# Notebook: a minibinder against a TonB C-terminal domain-containing protein

The target is a TonB C-terminal domain-containing protein from Flavobacteriales.

Target sequence: MKLKLHFISLLFPITLFTQDQPCIDPKRPKYATGPHPKASPIFPGCESFKENNDSLNSCFGRKISQLIAEKLDKKYGVGEISDSLSYYQNKVRIYITQNGSMKLNLVNKFHTQFENILVQKLNEVSNEIIGIIPAKYEGNYCAPLYYTLPLTIELSEVETSQ

Starting minibinder: MKRKSENYEEEIRVFKKGDRRLIIRTVRFWNPKRGQWELIQTFYFQKLLKNGKIRTLKIKLQFRDLTDKEYRELIREFFEEEQ

Backbone model:
Amino acid sequence: MKLKLHFISLLFPITLFTQDQPCIDPKRPKYATGPHPKASPIFPGCESFKENNDSLNSCFGRKISQLIAEKLDKKYGVGEISDSLSYYQNKVRIYITQNGSMKLNLVNKFHTQFENILVQKLNEVSNEIIGIIPAKYEGNYCAPLYYTLPLTIELSEVETSQ
Amino acid sequence: MKRKSENYEEEIRVFKKGDRRLIIRTVRFWNPKRGQWELIQTFYFQKLLKNGKIRTLKIKLQFRDLTDKEYRELIREFFEEEQ
């Protein structure tokens, strides 16, 4: 009786955690197989592109860009953003752990009012995203992966009187 | 719409709903200096404002694979976090 209850408890976390198969073994080859994973990380909603790294990367970029834009546009409105932004250029470091969590950080620090807002929104995105399938290497092992991606954000308003 | 050549591919997709429009420009190109294909995605989130102006929030990301240098940095960070 107790052994069955203990066994059931162990299975419950596994089934909730594994929407897609997690990494099989926390061990990996002594040396990583190179800078390019066999399978890119799979962001939630991008599962249909599995086995196509270019499509996975495109879907990932689209999802991240959309989340950032929604955080900036809906919540803070034009007034808050337009006072602090016309053009912003930085790099975002995206760190994806072997456990499927994500961290977004800005590489440069310009200490502007908009940047303070952007940092807050990137932290919100980082905390809200769960269930990323990590990068996989030969042998179906996982390792942390990061990107350093140029990011440009621009807000403009123009007349439609053409 | 799509444009394609040996080292360059471009696609523009437009989505429209009410007073909002989303334009996604996806460019895939060969970067000879880095020896890899790179991806640039530009999102134009547009809204027709009540005053007749169009507000555009443009977000551009350049997605690229790891270089050998970036890979070595990743491995160093991985071992440091295991400590």

Everything here is computed, not measured: the complexes are predicted structures, and each verdict on binding is read from those predictions.

## The site

The binder's strand 5 runs antiparallel to a target strand spanning Tyr146 to Glu159. Binder residues Ile54, Thr56, Lys58, Lys60 and Gln62 pair with it backbone to backbone. Between them, the binder's Leu57, Ile59, Leu61 and Phe63 turn toward a greasy patch that includes the target's Ser65, Ala69, Tyr147 and Leu149. Strand 4 of the binder lies over the target helix around Ser58 and Arg62, and the binder's helix 1 rests near the target's Gly34 and Pro35.

## Round 1: glycine for Gln41, leucine for Tyr71, methionine for Glu81

Three mutations go in together. Gln41, on strand 4, hydrogen-bonds to the target's Ser58 and to the backbone of Ser58 and Arg62. Tyr71, on helix 1, packs against the target's Gly34 and Pro35. Glu81, further along that helix, has no steady contact.

With the triple mutation, the predicted hold of the binder on the target loosens greatly, and the starting design remains the running best. The modelled pose is too uncertain to read new contacts from. Glycine has no side chain to replace glutamine's polar contacts, which may contribute, but the three effects cannot be separated.

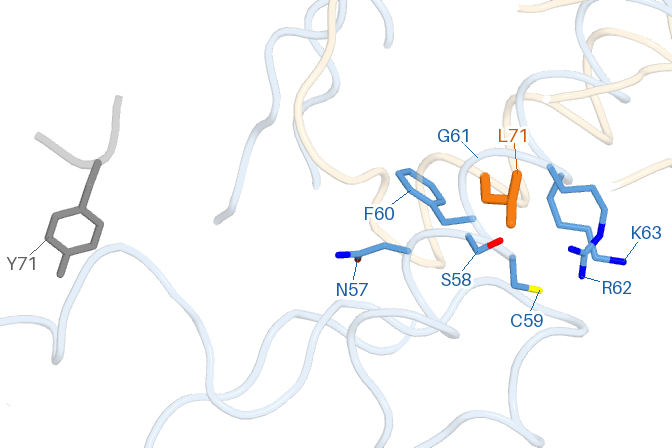
Close-up of leucine in place of Tyr71, laid onto the earlier design's pose, with the old side chain gray, the new one orange and target residues including Ser58, Phe60 and Arg62 blue. Throughout, dashed lines are the polar contacts of just the one model drawn; some don't hold up in repeat predictions, and the text doesn't count them.

## Round 2: glutamate for Asp68

Asp68 sits on helix 1 and only grazes the target's Pro35. The mutation lengthens the side chain and keeps its negative charge.

The glutamate variant's predicted grip is about as tight as before, so the running best does not change. Glu68 now rests on Pro35. Elsewhere, the binder's Arg28 trades its salt bridge with the target's Asp54 for a hydrogen bond to Ser58. The like-for-like charge probably explains why so little changes.

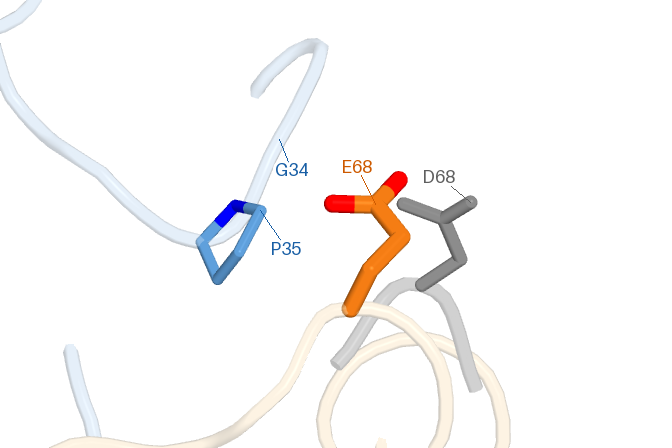
Close-up of glutamate in place of Asp68, with the target's Gly34 and Pro35.

## Round 3: methionine for Gln41

Position 41 is mutated alone this time, still from the starting glutamine with its hydrogen bonds to the target's Ser58 and Arg62.

Following this mutation, the complex is predicted to be more stable, and the methionine variant becomes the running best. Met41 packs against the target's Arg62 and Ser65. The binder's Trp37 gains contact with Asp54, while two salt bridges disappear: Arg20 with Asp73 and Arg28 with Asp54. A likely reason is that methionine's long, nonpolar chain makes better use of this helix surface than glutamine does.

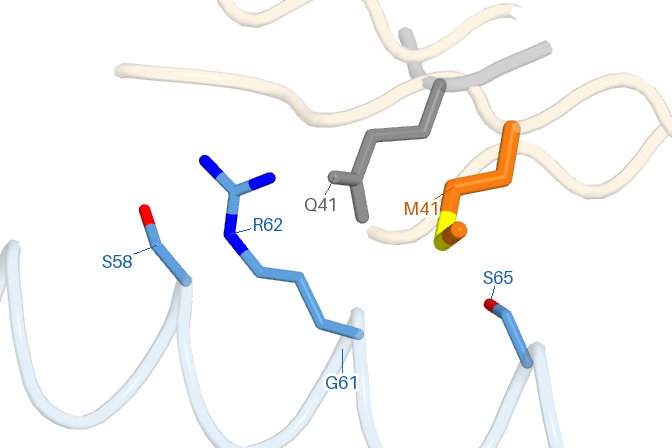
Close-up of methionine in place of Gln41, with the target's Ser58, Gly61, Arg62 and Ser65.

## Round 4: isoleucine for Glu81

Glu81 lies near the end of helix 1, without a steady partner on the target. The mutation swaps a charged side chain for a greasy one.

Isoleucine here leaves the predicted hold on the target, versus the running best, much as it was; the methionine design stays in place. Ile81 finds no steady contact either, which fits the flat result.

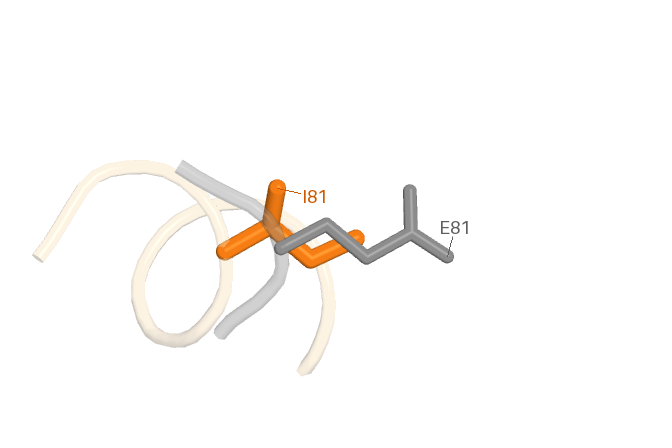
Close-up of isoleucine in place of Glu81, where no target residue is close enough to be drawn.

## Round 5: arginine for Ile54, tyrosine for Leu61, lysine for Leu74

Ile54, on strand 5, pairs with the backbone of the target's Val158 and packs on Thr160. Leu61, on the same strand, packs on Ser65, Leu149 and Leu151. Leu74, on helix 1, covers Arg93 and Tyr146.

In the triple variant, the interaction with the target is predicted to be far weaker, and the running best is kept. The whole pose shifts, and none of the three new residues holds a steady contact. Charge at two greasy contact points is a plausible cause, though the tyrosine may share the blame.

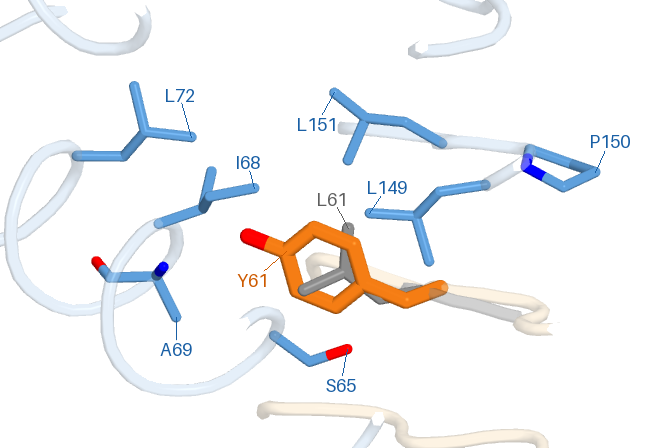
Close-up of tyrosine in place of Leu61, with target residues including Ser65, Ala69, Leu149 and Leu151.

## Round 6: serine for Asn51

Asn51 is in a binder loop and has no steady contact with the target. Serine is smaller but also polar.

With serine at 51, the predicted hold is essentially unchanged, and so is the running best. Ser51 makes no steady contact, so the interface has little reason to respond.

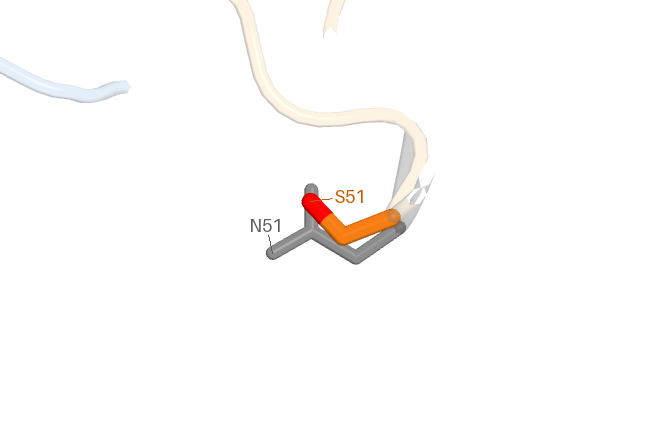
Close-up of serine in place of Asn51, where no target residue is close enough to be drawn.

## Round 7: phenylalanine for Met41

Met41 packs on the target's Arg62 and Ser65. The mutation keeps the position nonpolar but replaces a flexible chain with an aromatic ring.

The phenylalanine variant's predicted grip is looser than before, and methionine stays in the running best. Phe41 touches Arg62 and Ser65 and adds Gly61, yet the binder's Arg28 loses its hydrogen bond to Ser58 and Trp37 loses Asp54. The bulkier, stiffer ring may disturb these neighbors; its own contacts do not explain the loss.

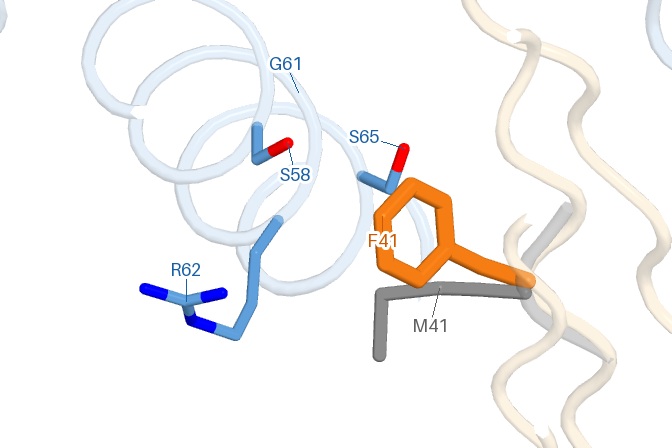
Close-up of phenylalanine in place of Met41, with the target's Ser58, Gly61, Arg62 and Ser65.

## Round 8: valine for Leu49, valine for Leu57, alanine for Phe63

Leu49, on strand 4, packs on the target's Glu157. Leu57, on strand 5, lies close to many residues, among them Asp73 and Tyr76, without settling firmly on any. Phe63, also on strand 5, fills a pocket lined by Asn57, Phe60, Gly61, Ile64, Ile94, Tyr147 and Leu149.

Following these mutations, the complex is predicted to be far less stable, and the running best stands. Val49 shifts to Val78, and Val57 packs on Ala69 and Leu155. Ala63 keeps only a faint touch on Leu149. The emptied aromatic pocket is the likeliest cause, but the trio was not tested apart.

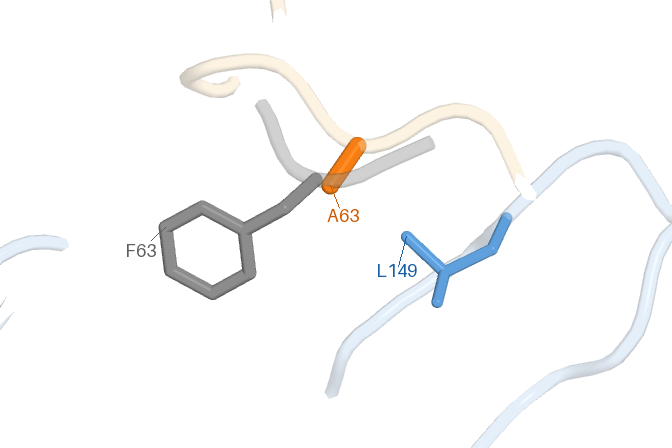
Close-up of alanine in place of Phe63, with the old binder laid onto the new pose and the target's Leu149 drawn.

## Round 9: glutamate for Lys69

Lys69 is on helix 1 and makes no steady contact with the target. The mutation reverses its charge.

Glutamate at 69 leaves the predicted hold, versus the running best, about where it was, and nothing is carried forward. Glu69 has no steady contact either, so the reversed charge probably has no close partner to help or offend.

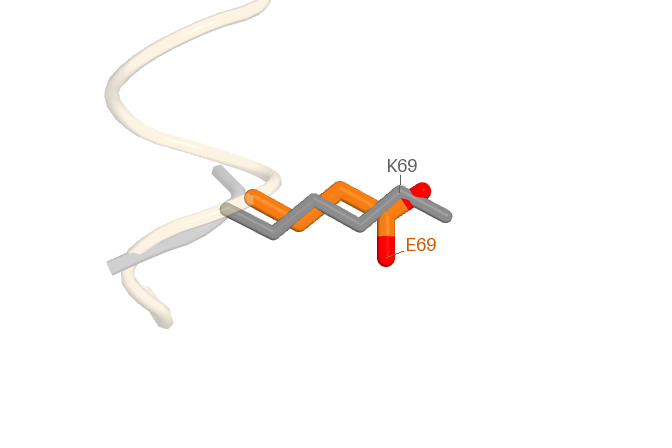
Close-up of glutamate in place of Lys69, where no target residue is close enough to be drawn.

## Round 10: methionine for Leu57

Leu57 is mutated alone, from the same loose position near the target's Asp73, Tyr76 and Ile81.

In the methionine variant, the interaction is predicted to be preserved, no better and no worse, so leucine remains in the running best. Met57 packs on Asp73, Tyr76 and Ile81. The two side chains are similar in size and greasiness, which likely makes them interchangeable here.

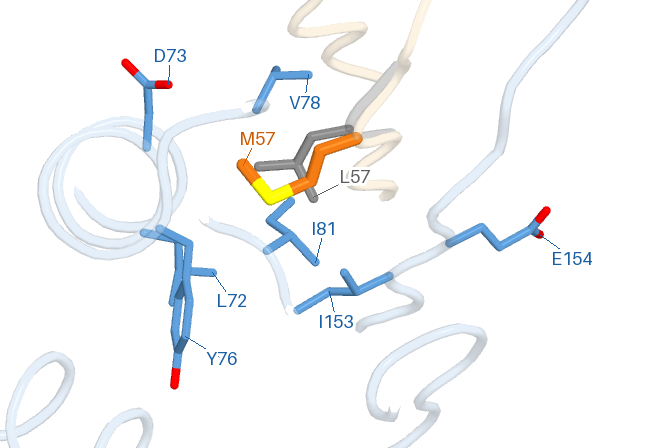
Close-up of methionine in place of Leu57, with target residues including Leu72, Asp73, Tyr76 and Ile81.

## Round 11: leucine for Gly52, histidine for Leu61, threonine for Phe63

All three residues are on strand 5. Gly52 hydrogen-bonds through its backbone to the target's Thr160, Leu61 packs on Ser65, Leu149 and Leu151, and Phe63 fills its pocket around Phe60 and Tyr147.

With all three changed, the predicted hold loosens severely, and the running best is retained. No trustworthy pose emerges, so the new contacts cannot be read. Two greasy side chains give way to more polar ones where the target is largely nonpolar, a probable factor, though the leucine at 52 cannot be excluded.

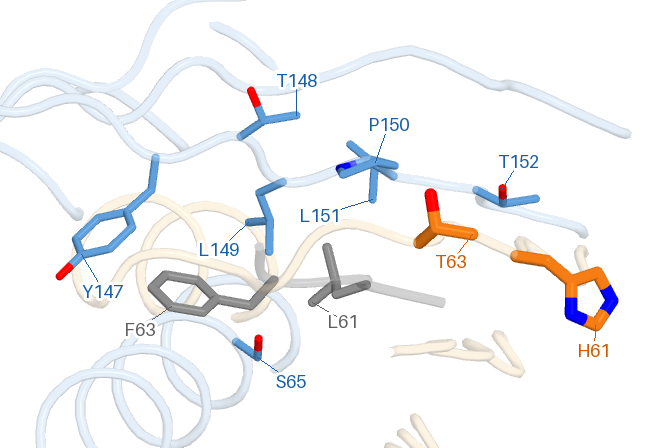
Close-up of threonine in place of Phe63 and histidine in place of Leu61, laid onto the earlier design's pose, with target residues including Ser65, Tyr147, Leu149 and Leu151.

## Round 12: tyrosine for Leu39, methionine for Arg64, histidine for Glu70

Leu39, on strand 4, packs on the target's Gly61 and Arg62. Arg64, on strand 5, pairs with Thr148 through its backbone, but its positive charge lies near that of Lys91. Glu70, on helix 1, forms a salt bridge with the same Lys91.

The triple variant's predicted grip is looser than before, and the running best holds. Tyr39 moves to Ser58, Met64 packs on Thr148 and Pro150, and His70 has no steady contact. Losing the Glu70 salt bridge may cost something, but the round cannot assign the loss to one mutation.

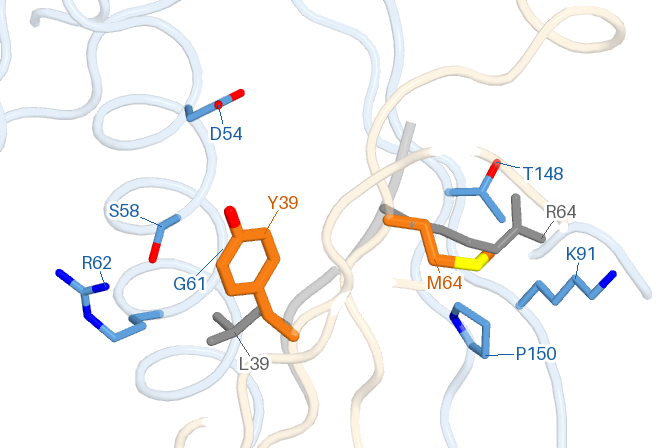
Close-up of methionine in place of Arg64 and tyrosine in place of Leu39, with target residues including Ser58, Arg62, Lys91 and Thr148.

## Round 13: glutamate for Arg28

Arg28, on strand 3, hydrogen-bonds to the target's Ser58. The mutation reverses the charge.

Following it, the complex is predicted to be about equally stable, and arginine stays. Glu28 also hydrogen-bonds to Ser58 and adds a salt bridge with the target's Arg62. A new pairing of opposite charges may offset whatever the arginine supplied.

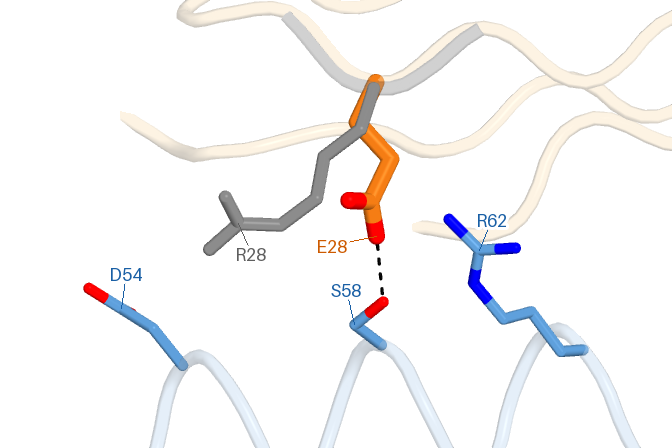
Close-up of glutamate in place of Arg28, with the target's Asp54, Ser58 and Arg62.

## Round 14: asparagine for Arg28

The same arginine, with its hydrogen bond to Ser58, now gives way to a shorter, uncharged side chain.

Asparagine leaves the predicted hold, versus the running best, nearly as it was, and it is not carried forward. Asn28 merely brushes Ser58. This edge of the interface seems to tolerate positive, negative and neutral side chains, perhaps because it contributes little.

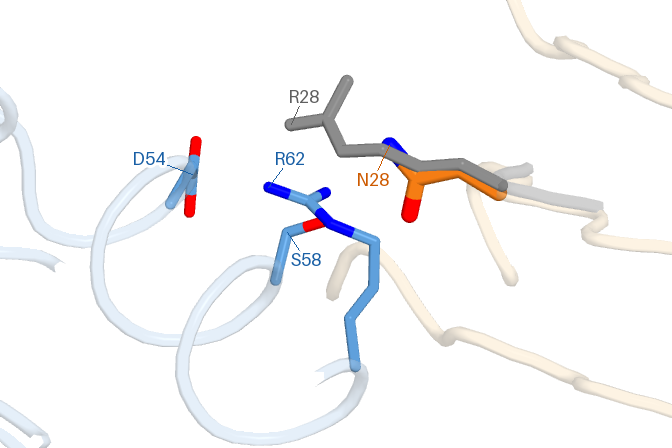
Close-up of asparagine in place of Arg28, with the target's Asp54, Ser58 and Arg62.

## Round 15: arginine for Met41, proline for Leu61, proline for Asp65

Met41 packs on the target's Arg62 and Ser65. Leu61 packs on Ser65, Leu149 and Leu151. Asp65, in the loop after strand 5, skims Pro35 and Tyr147.

In this variant, the interaction with the target is predicted to be strengthened, and all three mutations enter the running best. Arg41 hydrogen-bonds to Gln66 and to the backbone of Arg62, and still packs on Ser65. Pro61 keeps all three of leucine's contacts, while Pro65 only skims the surface. The binder's Asp68 gains a hydrogen bond to His36, though Glu70 loses its salt bridge with Lys91. Arginine's long polar chain plausibly helps, but the prolines may share the credit.

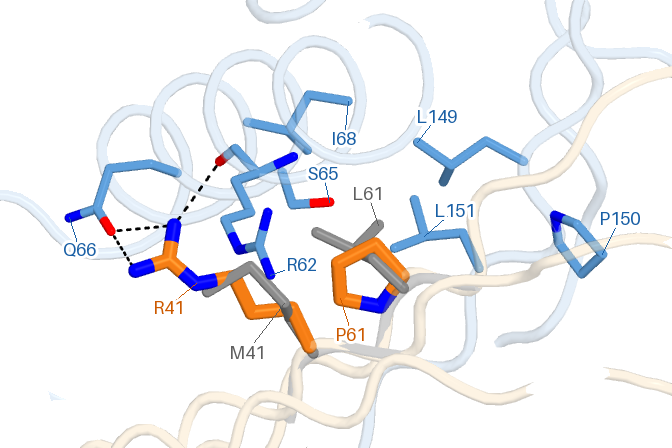
Close-up of proline in place of Leu61 and arginine in place of Met41, with target residues including Arg62, Ser65, Gln66 and Leu149.

## The final design

The last running best is the overall best: the starting design with arginine at 41 and proline at 61 and 65. It is predicted to bind far better than the start, through a confidently modelled interface.

Final design: MKRKSENYEEEIRVFKKGDRRLIIRTVRFWNPKRGQWELIRTFYFQKLLKNGKIRTLKIKPQFRPLTDKEYRELIREFFEEEQ

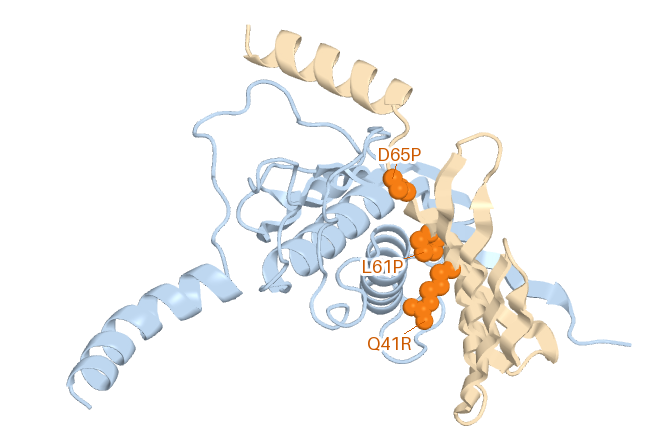
The whole final complex, with the target pale blue, the binder pale orange and the side chains that differ from the start shown as orange spheres.

## What this target wants from a binder

The predictions favor a strand that pairs with the target's 148 to 158 stretch and presents greasy side chains to the surface beside it. Position 63 appears to want a large aromatic: phenylalanine fills the pocket around Phe60, Tyr147 and Leu149, and both rounds that shrink it fare far worse, though each carries other mutations. Position 61 suits a compact nonpolar residue, leucine or proline; tyrosine and histidine appear only in failing combinations. At 57, leucine and methionine serve equally well.

Position 41, over the target's Arg62 and Ser65, favors a long, flexible side chain. Methionine alone improves on glutamine, and phenylalanine alone falls short of methionine. Arginine does well in company with two prolines, so its own share is unsettled.

On helix 1, Tyr71 and Leu74 cover the target's Pro35 and Tyr146, and are best kept nonpolar or aromatic, a cautious reading since both were changed only in groups. The salt bridge from Glu70 to Lys91 looks dispensable, as the final design lacks it. Positions 28, 51, 68 and 69 tolerate the single changes tried, as 81 does isoleucine, so they offer room for other goals. The main things to avoid are charge or lost bulk at the greasy contacts of strand 5, and a stiff ring at 41.